# Designing an Antibody Against a Phage Tail Assembly Chaperone, One Change at a Time

Target, the phage tail assembly chaperone protein (TAC): MQILKISIPELDKKPFQVPTSNKNVKEMYRYQLAVATLTNNITDENYAEQSLKLMDTSFDYLKDVLKLTDKQIKIIDEEMDLDGMQKIINKVSARLMGMSEEEADSLDSEETEAGE

Starting antibody Fv, heavy chain then light chain, each numbered sequentially from 1: VH: EVQLQESGPSLVKPSQTLSLTCSVTGDSITSGFWSWIRKFPGNKLEYMGYIDYDGDTDYHPSLKSRISITRDTSKNQYYLQLNSVTTEDTATYYCASILRMVWGAGTTVTVSS VL: DIVLTQSPATLSVTPGDSVSLSCRASQSVNVWLHWYQQKSHESPRLLIKYAKFLESGIPSRFSGSGSGTDFTLSINSVETEDFGMYFCQQTMLILATFGGGTKLEIK

All structures and effects here are computed, not measured; each effect reflects how favorably a structure prediction model rates the interface.

## 1. Light-chain K52S

What happens when light-chain K52, in CDR-L2, becomes serine? In the starting design, the lysine side chain hydrogen-bonds to the backbone of the target's S106.

Prediction: Binding is essentially unchanged, so the starting design remains the incumbent. S52 makes no lasting contact with the target. The lysine's hydrogen bond may simply contribute little here.

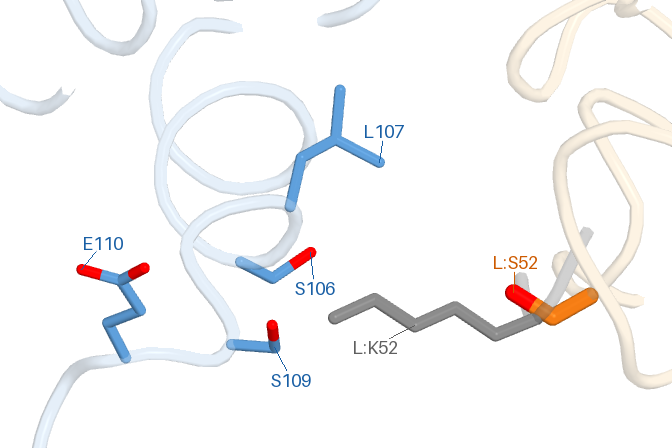
Close-up of light-chain K52S near the target's S106, L107, S109 and E110, with the old side chain gray, the new one orange and the target's residues blue. Each close-up shows one of several predicted models, with close polar atoms joined by dashes; the text counts only contacts that most of the models share.

## 2. Heavy-chain L99Y with light-chain L93Y

Can tyrosine replace leucine in both CDR3 loops? Heavy-chain L99 rests against the target's Y29, and light-chain L93 against the target's L33.

Prediction: The variant is predicted to bind far more weakly, and the incumbent stays. The model finds no trustworthy placement for either tyrosine, so the new contacts cannot be read. Tyrosine is bulkier and more polar than leucine, which may be a poor fit at one site or both; the pair does not show which.

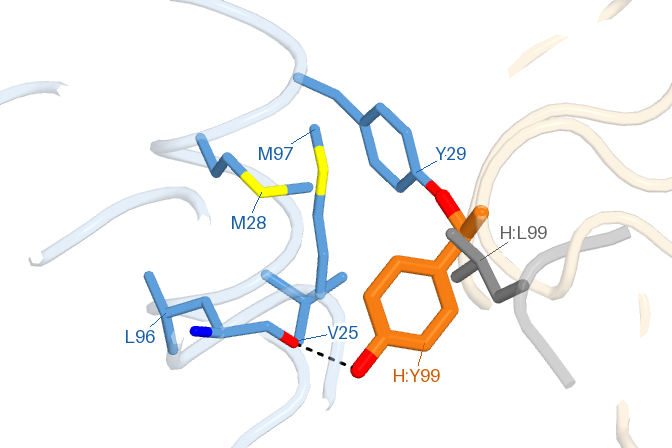
Close-up of heavy-chain L99Y near the target's V25, M28, Y29, L96 and M97.

## 3. Heavy-chain Y53F

What does the hydroxyl of heavy-chain Y53 contribute? This CDR-H2 residue lies against the target's N22 and K26, and phenylalanine keeps the ring while dropping the hydroxyl.

Prediction: The variant is predicted to bind more tightly and becomes the new incumbent. F53 touches the same two target residues, and light-chain W32 gains contact with the target's Q32. Since the direct contacts match, the likeliest reason is that a less polar ring suits this spot better.

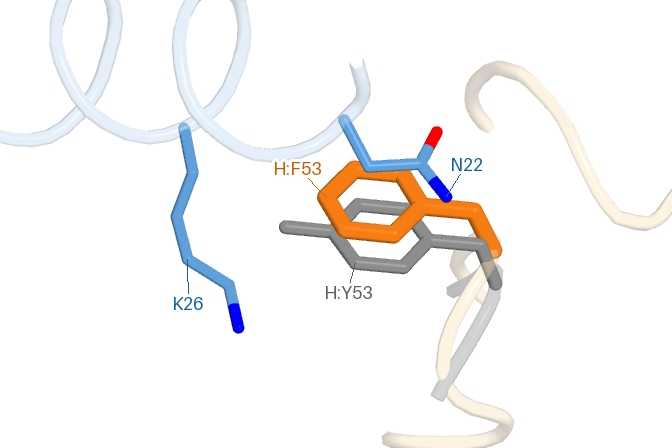
Close-up of heavy-chain Y53F near the target's N22 and K26.

## 4. Light-chain K49I with light-chain F53Y

How do a framework lysine and a CDR-L2 phenylalanine respond to change together? Light-chain K49 forms a salt bridge with the target's E103. Light-chain F53 sits against the target's M99, E103, S106 and L107.

Prediction: A large predicted loss, and the incumbent is kept. Neither new side chain is placed reliably. Isoleucine has no charge to pair with E103, which may be part of the problem, but the share of F53Y is unknown.

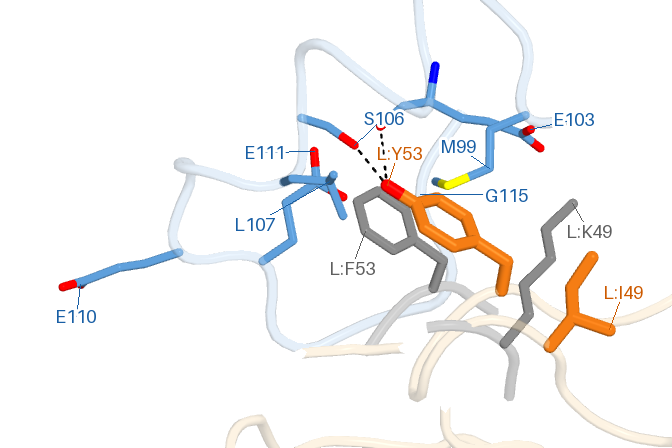
Close-up of light-chain F53Y and K49I near the target's M99, E103, S106, L107, E110, E111 and G115.

## 5. Light-chain N30F with light-chain M92F

What if two light-chain CDR positions both become phenylalanine? N30, in CDR-L1, hydrogen-bonds to the target's N90. M92, in CDR-L3, lies against the target's V35, while its backbone hydrogen-bonds to the target's Q32.

Prediction: Predicted binding is stronger, and this variant becomes the incumbent. F30 now covers the target's N90 and L107. F92 keeps the backbone hydrogen bond and touches both Q32 and V35. Elsewhere, heavy-chain D52 gains a salt bridge with the target's K26, while heavy-chain L99 loses its contact with Y29. The larger apolar rings probably help by covering more of the surface, though the two changes are not separated.

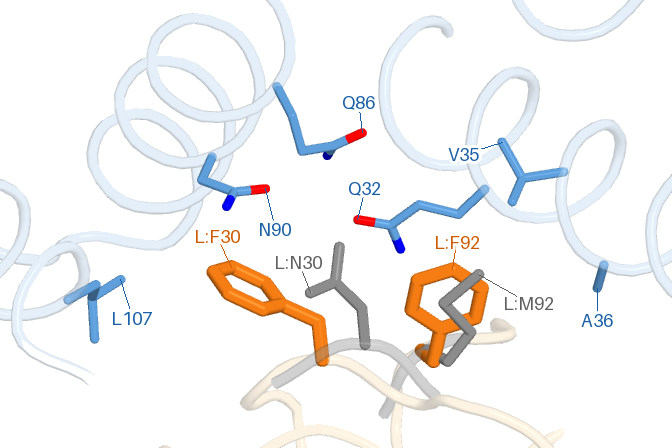
Close-up of light-chain M92F and N30F near the target's Q32, V35, A36, Q86, N90 and L107.

## 6. Light-chain Y50I

Does light-chain position 50, in CDR-L2, need its aromatic ring? Y50 touches the target's M97 and M99, and its side chain hydrogen-bonds to the backbone of M97.

Prediction: This single change is predicted to bind far worse, so the incumbent stays. I50 reaches only M99, and light-chain W32 loses its contact with the target's Q32. Isoleucine is smaller and not aromatic, so it probably covers too little of this methionine-rich patch.

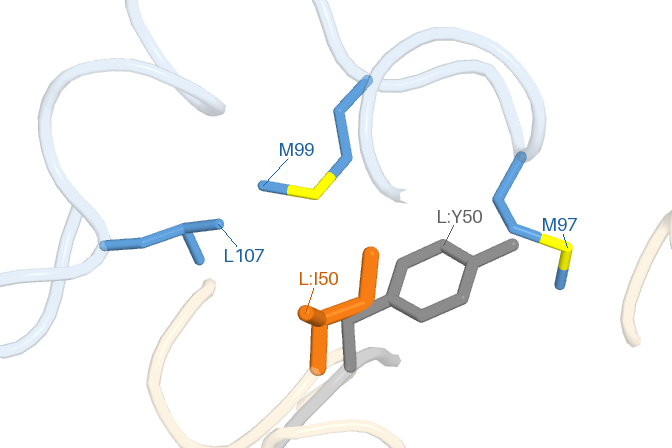
Close-up of light-chain Y50I near the target's M97, M99 and L107.

## 7. Light-chain L93S

What does light-chain L93 do on its own? This CDR-L3 leucine rests against the target's L33, and serine is smaller and polar.

Prediction: The variant is predicted to bind far more weakly, and the incumbent is retained. S93 makes no lasting contact. Heavy-chain D52 also loses its salt bridge with K26, and light-chain Q27 its contact with the target's A36. Serine probably cannot replace the apolar contact with L33.

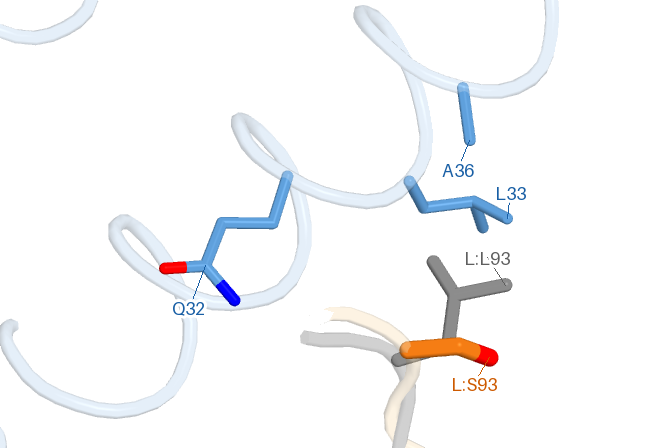
Close-up of light-chain L93S near the target's Q32, L33 and A36.

## 8. Light-chain Y50L with light-chain F53K

Can a charge partner for the target's E103 accompany a leucine at position 50? Light-chain Y50 touches M97 and M99 and hydrogen-bonds to the backbone of M97. Light-chain F53 lies against M99, E103 and L107.

Prediction: A predicted loss, and the incumbent stays. K53 does form a salt bridge with E103, but it gives up M99 and L107, and L50 touches only M99. One charged pair may not repay the lost aromatic coverage, although the two changes cannot be judged separately.

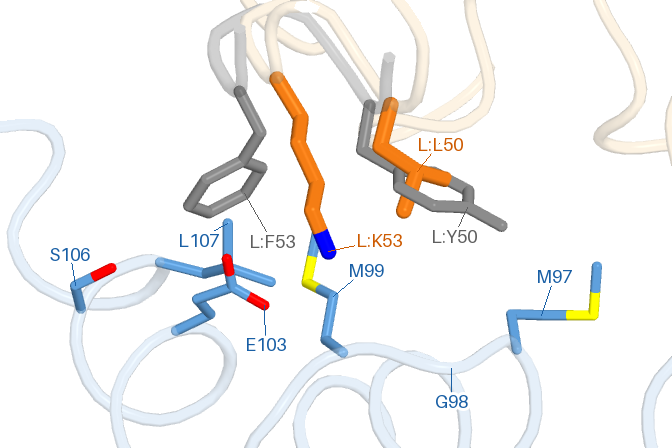
Close-up of light-chain F53K and Y50L near the target's M97, G98, M99, E103, S106 and L107.

## 9. Heavy-chain S31T and F53L with light-chain Y50N and F92I

What if three aromatic positions change at once, beside a small swap in CDR-H1? Heavy-chain S31 only grazes the target's N22, and heavy-chain F53 covers N22 and K26. Light-chain Y50 holds M97 and M99, and light-chain F92 sits on Q32 and V35.

Prediction: Predicted binding is weaker, and the incumbent is kept. L53 loses K26, N50 loses M97, and I92 loses V35, although its backbone hydrogen bond to Q32 remains. T31 makes no lasting contact. Less aromatic surface is a plausible cause, but no single change can be blamed.

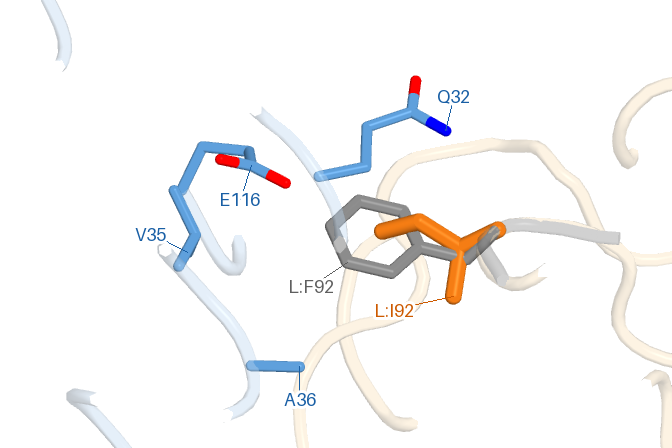
Close-up of light-chain F92I near the target's Q32, V35, A36 and E116.

## 10. Heavy-chain F53Y with light-chain Q27N

What follows when heavy-chain F53 returns to tyrosine and light-chain Q27 is shortened to asparagine? F53 covers the target's N22 and K26. Q27, in CDR-L1, touches A36 and hydrogen-bonds to N40.

Prediction: The variant is predicted to bind worse, leaving the incumbent in place. Yet the modelled contacts look richer: Y53 adds a hydrogen bond to the backbone of N22, and N27 hydrogen-bonds to T39, N40 and the backbone of A36. These contacts do not explain the loss. The result does agree with the earlier preference for phenylalanine at heavy-chain 53.

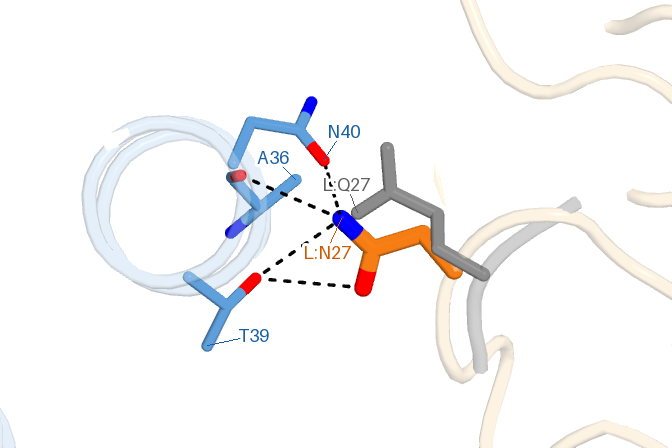
Close-up of light-chain Q27N near the target's A36, T39 and N40.

## 11. Heavy-chain F53Q with light-chain F30Y, K52N and F92R

How does the interface take several more polar side chains together? Heavy-chain F53 covers the target's N22 and K26, and light-chain F30 covers N90 and L107. Light-chain K52 hydrogen-bonds to S106, and light-chain F92 lies on Q32 and V35.

Prediction: A large predicted loss; the incumbent remains. The model gives no dependable placement for any of the four new residues. Arginine brings charge to a site beside apolar V35, a possible cause, but the changes are not separated.

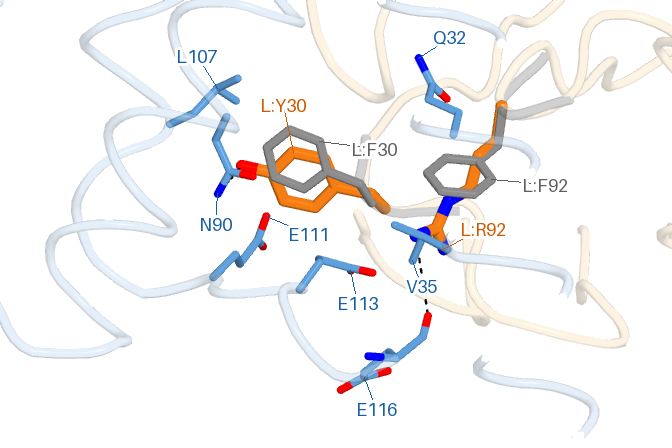
Close-up of light-chain F92R and F30Y near the target's Q32, V35, N90, L107, E111, E113 and E116.

## 12. Light-chain Y50W with light-chain T91I

What does a larger aromatic at light-chain 50 do, paired with an apolar residue at 91? Y50 touches M97 and M99 and hydrogen-bonds to the backbone of M97. T91, in CDR-L3, makes only marginal contact with the target's Y29 and Q32.

Prediction: The variant is predicted to bind more tightly and takes over as the incumbent. W50 covers G98 and M99, and I91 now reaches M97. The hydrogen bond to M97 is gone, so it does not seem essential. More apolar surface against the methionines is the probable reason, with credit shared between the changes.

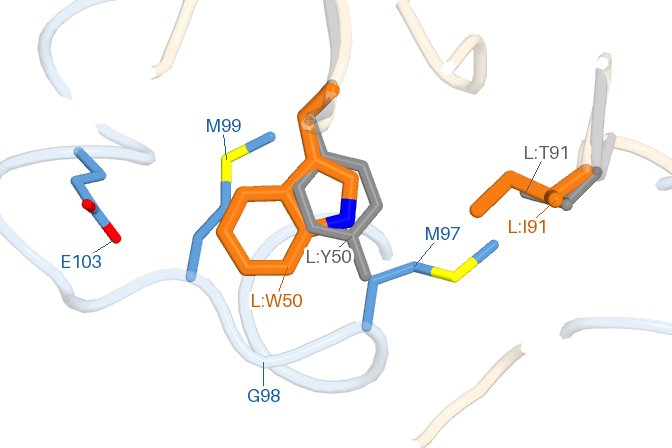
Close-up of light-chain Y50W and T91I near the target's M97, G98, M99 and E103.

## 13. Heavy-chain L99F with light-chain F30N

Can a ring at heavy-chain 99 accompany the return of asparagine at light-chain 30? L99 rests against the target's Y29, and F30 covers N90 and L107.

Prediction: Predicted binding is weaker, so the incumbent stays. F99 reaches V25, Y29 and M97, but N30 merely brushes N90 and loses L107. The loss may come from giving up the apolar ring at position 30, though this pair alone cannot prove it.

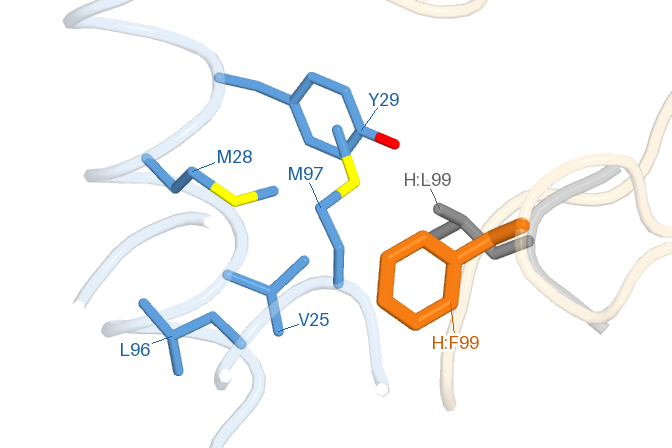
Close-up of heavy-chain L99F near the target's V25, M28, Y29, L96 and M97.

## 14. Heavy-chain T30N with light-chain F53Q

Do these two positions accept amide side chains? Heavy-chain T30, in CDR-H1, hydrogen-bonds to the target's N22 through its backbone. Light-chain F53 touches M99 and E103.

Prediction: No real change in predicted binding, and the incumbent is kept. N30 preserves the backbone hydrogen bond, which does not depend directly on the side chain. Q53 loses M99 but gains a hydrogen bond to E103, a trade that may roughly balance.

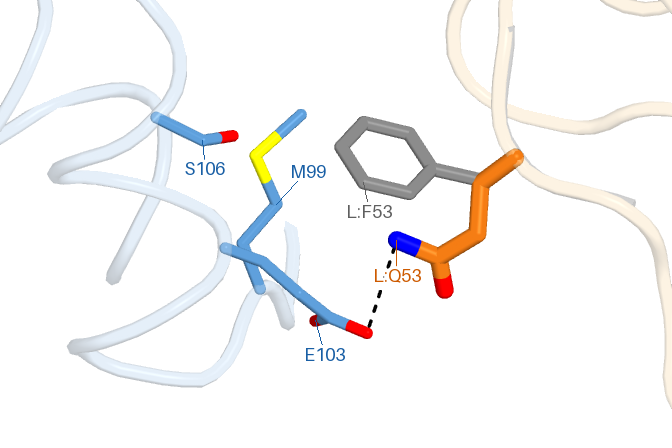
Close-up of light-chain F53Q near the target's M99, E103 and S106.

## 15. Heavy-chain L99F with heavy-chain M101Q

What does F99 do when light-chain F30 is left alone? Heavy-chain L99 rests against Y29, while heavy-chain M101, also in CDR-H3, has no lasting contact with the target.

Prediction: Predicted binding is about level, and the incumbent remains. F99 again touches V25, Y29 and M97, and Q101 stays out of contact. The extra contacts bring no predicted benefit, for reasons the model does not show. The result hints that F30N caused the loss when it was paired with L99F.

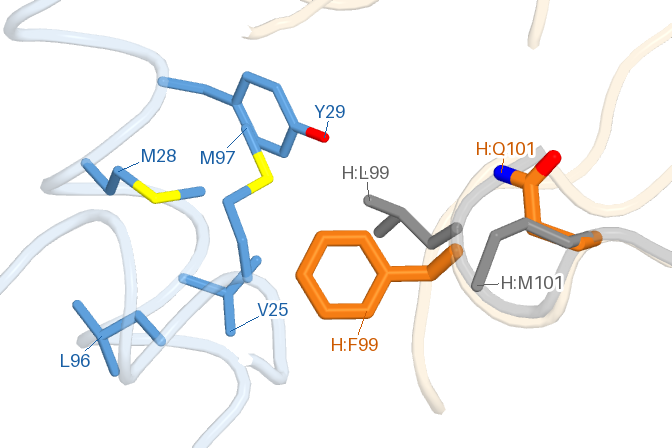
Close-up of heavy-chain L99F and M101Q near the target's V25, M28, Y29, L96 and M97.

## 16. Heavy-chain S31N, L99R and M101Q with light-chain K52T

What if heavy-chain 99 becomes arginine, alongside three other changes? L99 rests against Y29, S31 grazes N22, and M101 is out of contact. Light-chain K52 now forms a salt bridge with the target's E110.

Prediction: A predicted gain, which makes this variant the incumbent. R99 touches V25 and Y29, and its side chain hydrogen-bonds to the backbone of L96. N31 still only grazes N22, while Q101 and T52 make no lasting contact. Arginine may help by combining apolar contact with a polar one, but the four changes are not separated.

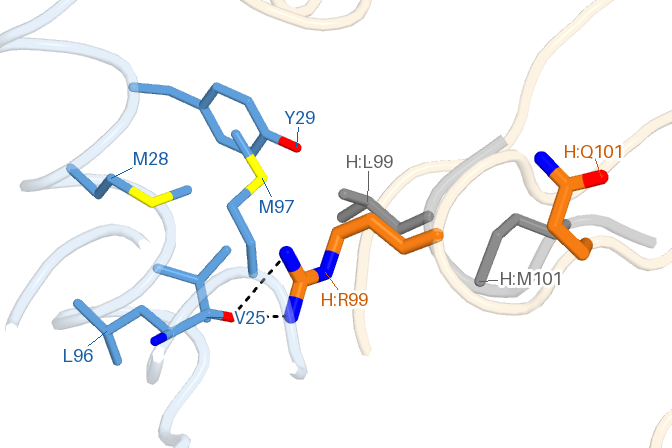
Close-up of heavy-chain L99R and M101Q near the target's V25, M28, Y29, L96 and M97.

## 17. Heavy-chain D52N with heavy-chain F53D

Can the negative charge in CDR-H2 move along by one residue? Heavy-chain D52 forms a salt bridge with the target's K26, and heavy-chain F53 covers N22 and K26.

Prediction: Predicted binding is much the same, and the incumbent stays. D53 takes up a salt bridge with K26 and still touches N22, while N52 only skims K26. Heavy-chain D56 loses its own salt bridge with K26. Keeping a negative charge beside this lysine may offset the lost ring.

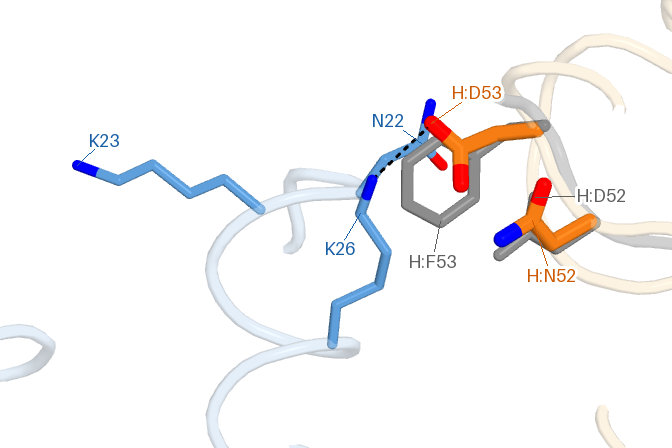
Close-up of heavy-chain F53D and D52N near the target's N22, K23 and K26.

## The overall best design

The best design is the variant with R99, predicted to bind far more tightly than the start. It carries heavy-chain S31N, Y53F, L99R and M101Q, and light-chain N30F, Y50W, K52T, T91I and M92F.

Sequence of the best design: VH: EVQLQESGPSLVKPSQTLSLTCSVTGDSITNGFWSWIRKFPGNKLEYMGYIDFDGDTDYHPSLKSRISITRDTSKNQYYLQLNSVTTEDTATYYCASIRRQVWGAGTTVTVSS VL: DIVLTQSPATLSVTPGDSVSLSCRASQSVFVWLHWYQQKSHESPRLLIKWATFLESGIPSRFSGSGSGTDFTLSINSVETEDFGMYFCQQIFLILATFGGGTKLEIK

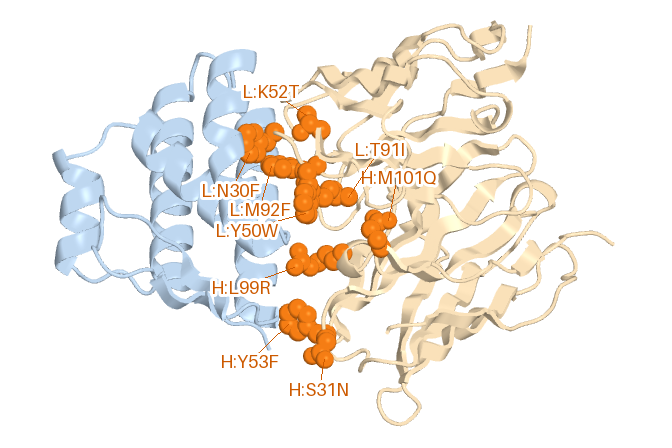
The whole final complex, with the target pale blue, the binder pale orange and the side chains that differ from the start shown as orange spheres.

## What this target wants from a binder

The predictions favor a light chain that presents apolar and aromatic side chains. At light-chain 50, a large aromatic suits the target's M97–M99 stretch: tyrosine and tryptophan both serve, while isoleucine alone is very costly. At light-chain 93, leucine against L33 is worth keeping, since serine alone is just as damaging. Phenylalanine at light-chain 30 and 92 appears in the best design, covering N90 and L107 in one case and Q32 and V35 in the other, though the two arrived together. Isoleucine at 91 also arrived with a partner, so its value is less certain.

The heavy chain works around K26 and Y29. At heavy-chain 53, phenylalanine is predicted to beat tyrosine, and aspartates nearby supply negative charge for K26. Heavy-chain 99 accepts leucine or phenylalanine, and arginine appears in the best design.

Some contacts look expendable: light-chain K52 can become serine at no predicted cost. Light-chain F53 can become glutamine when paired with heavy-chain T30N, but its lysine and tyrosine variants fared worse in other pairs.

The predictions advise against small or polar replacements at light-chain 50 and 93, and against trading aromatic coverage for a single new charge or hydrogen bond. Caution also fits light-chain K49, which pairs with E103, although its only test included a second change.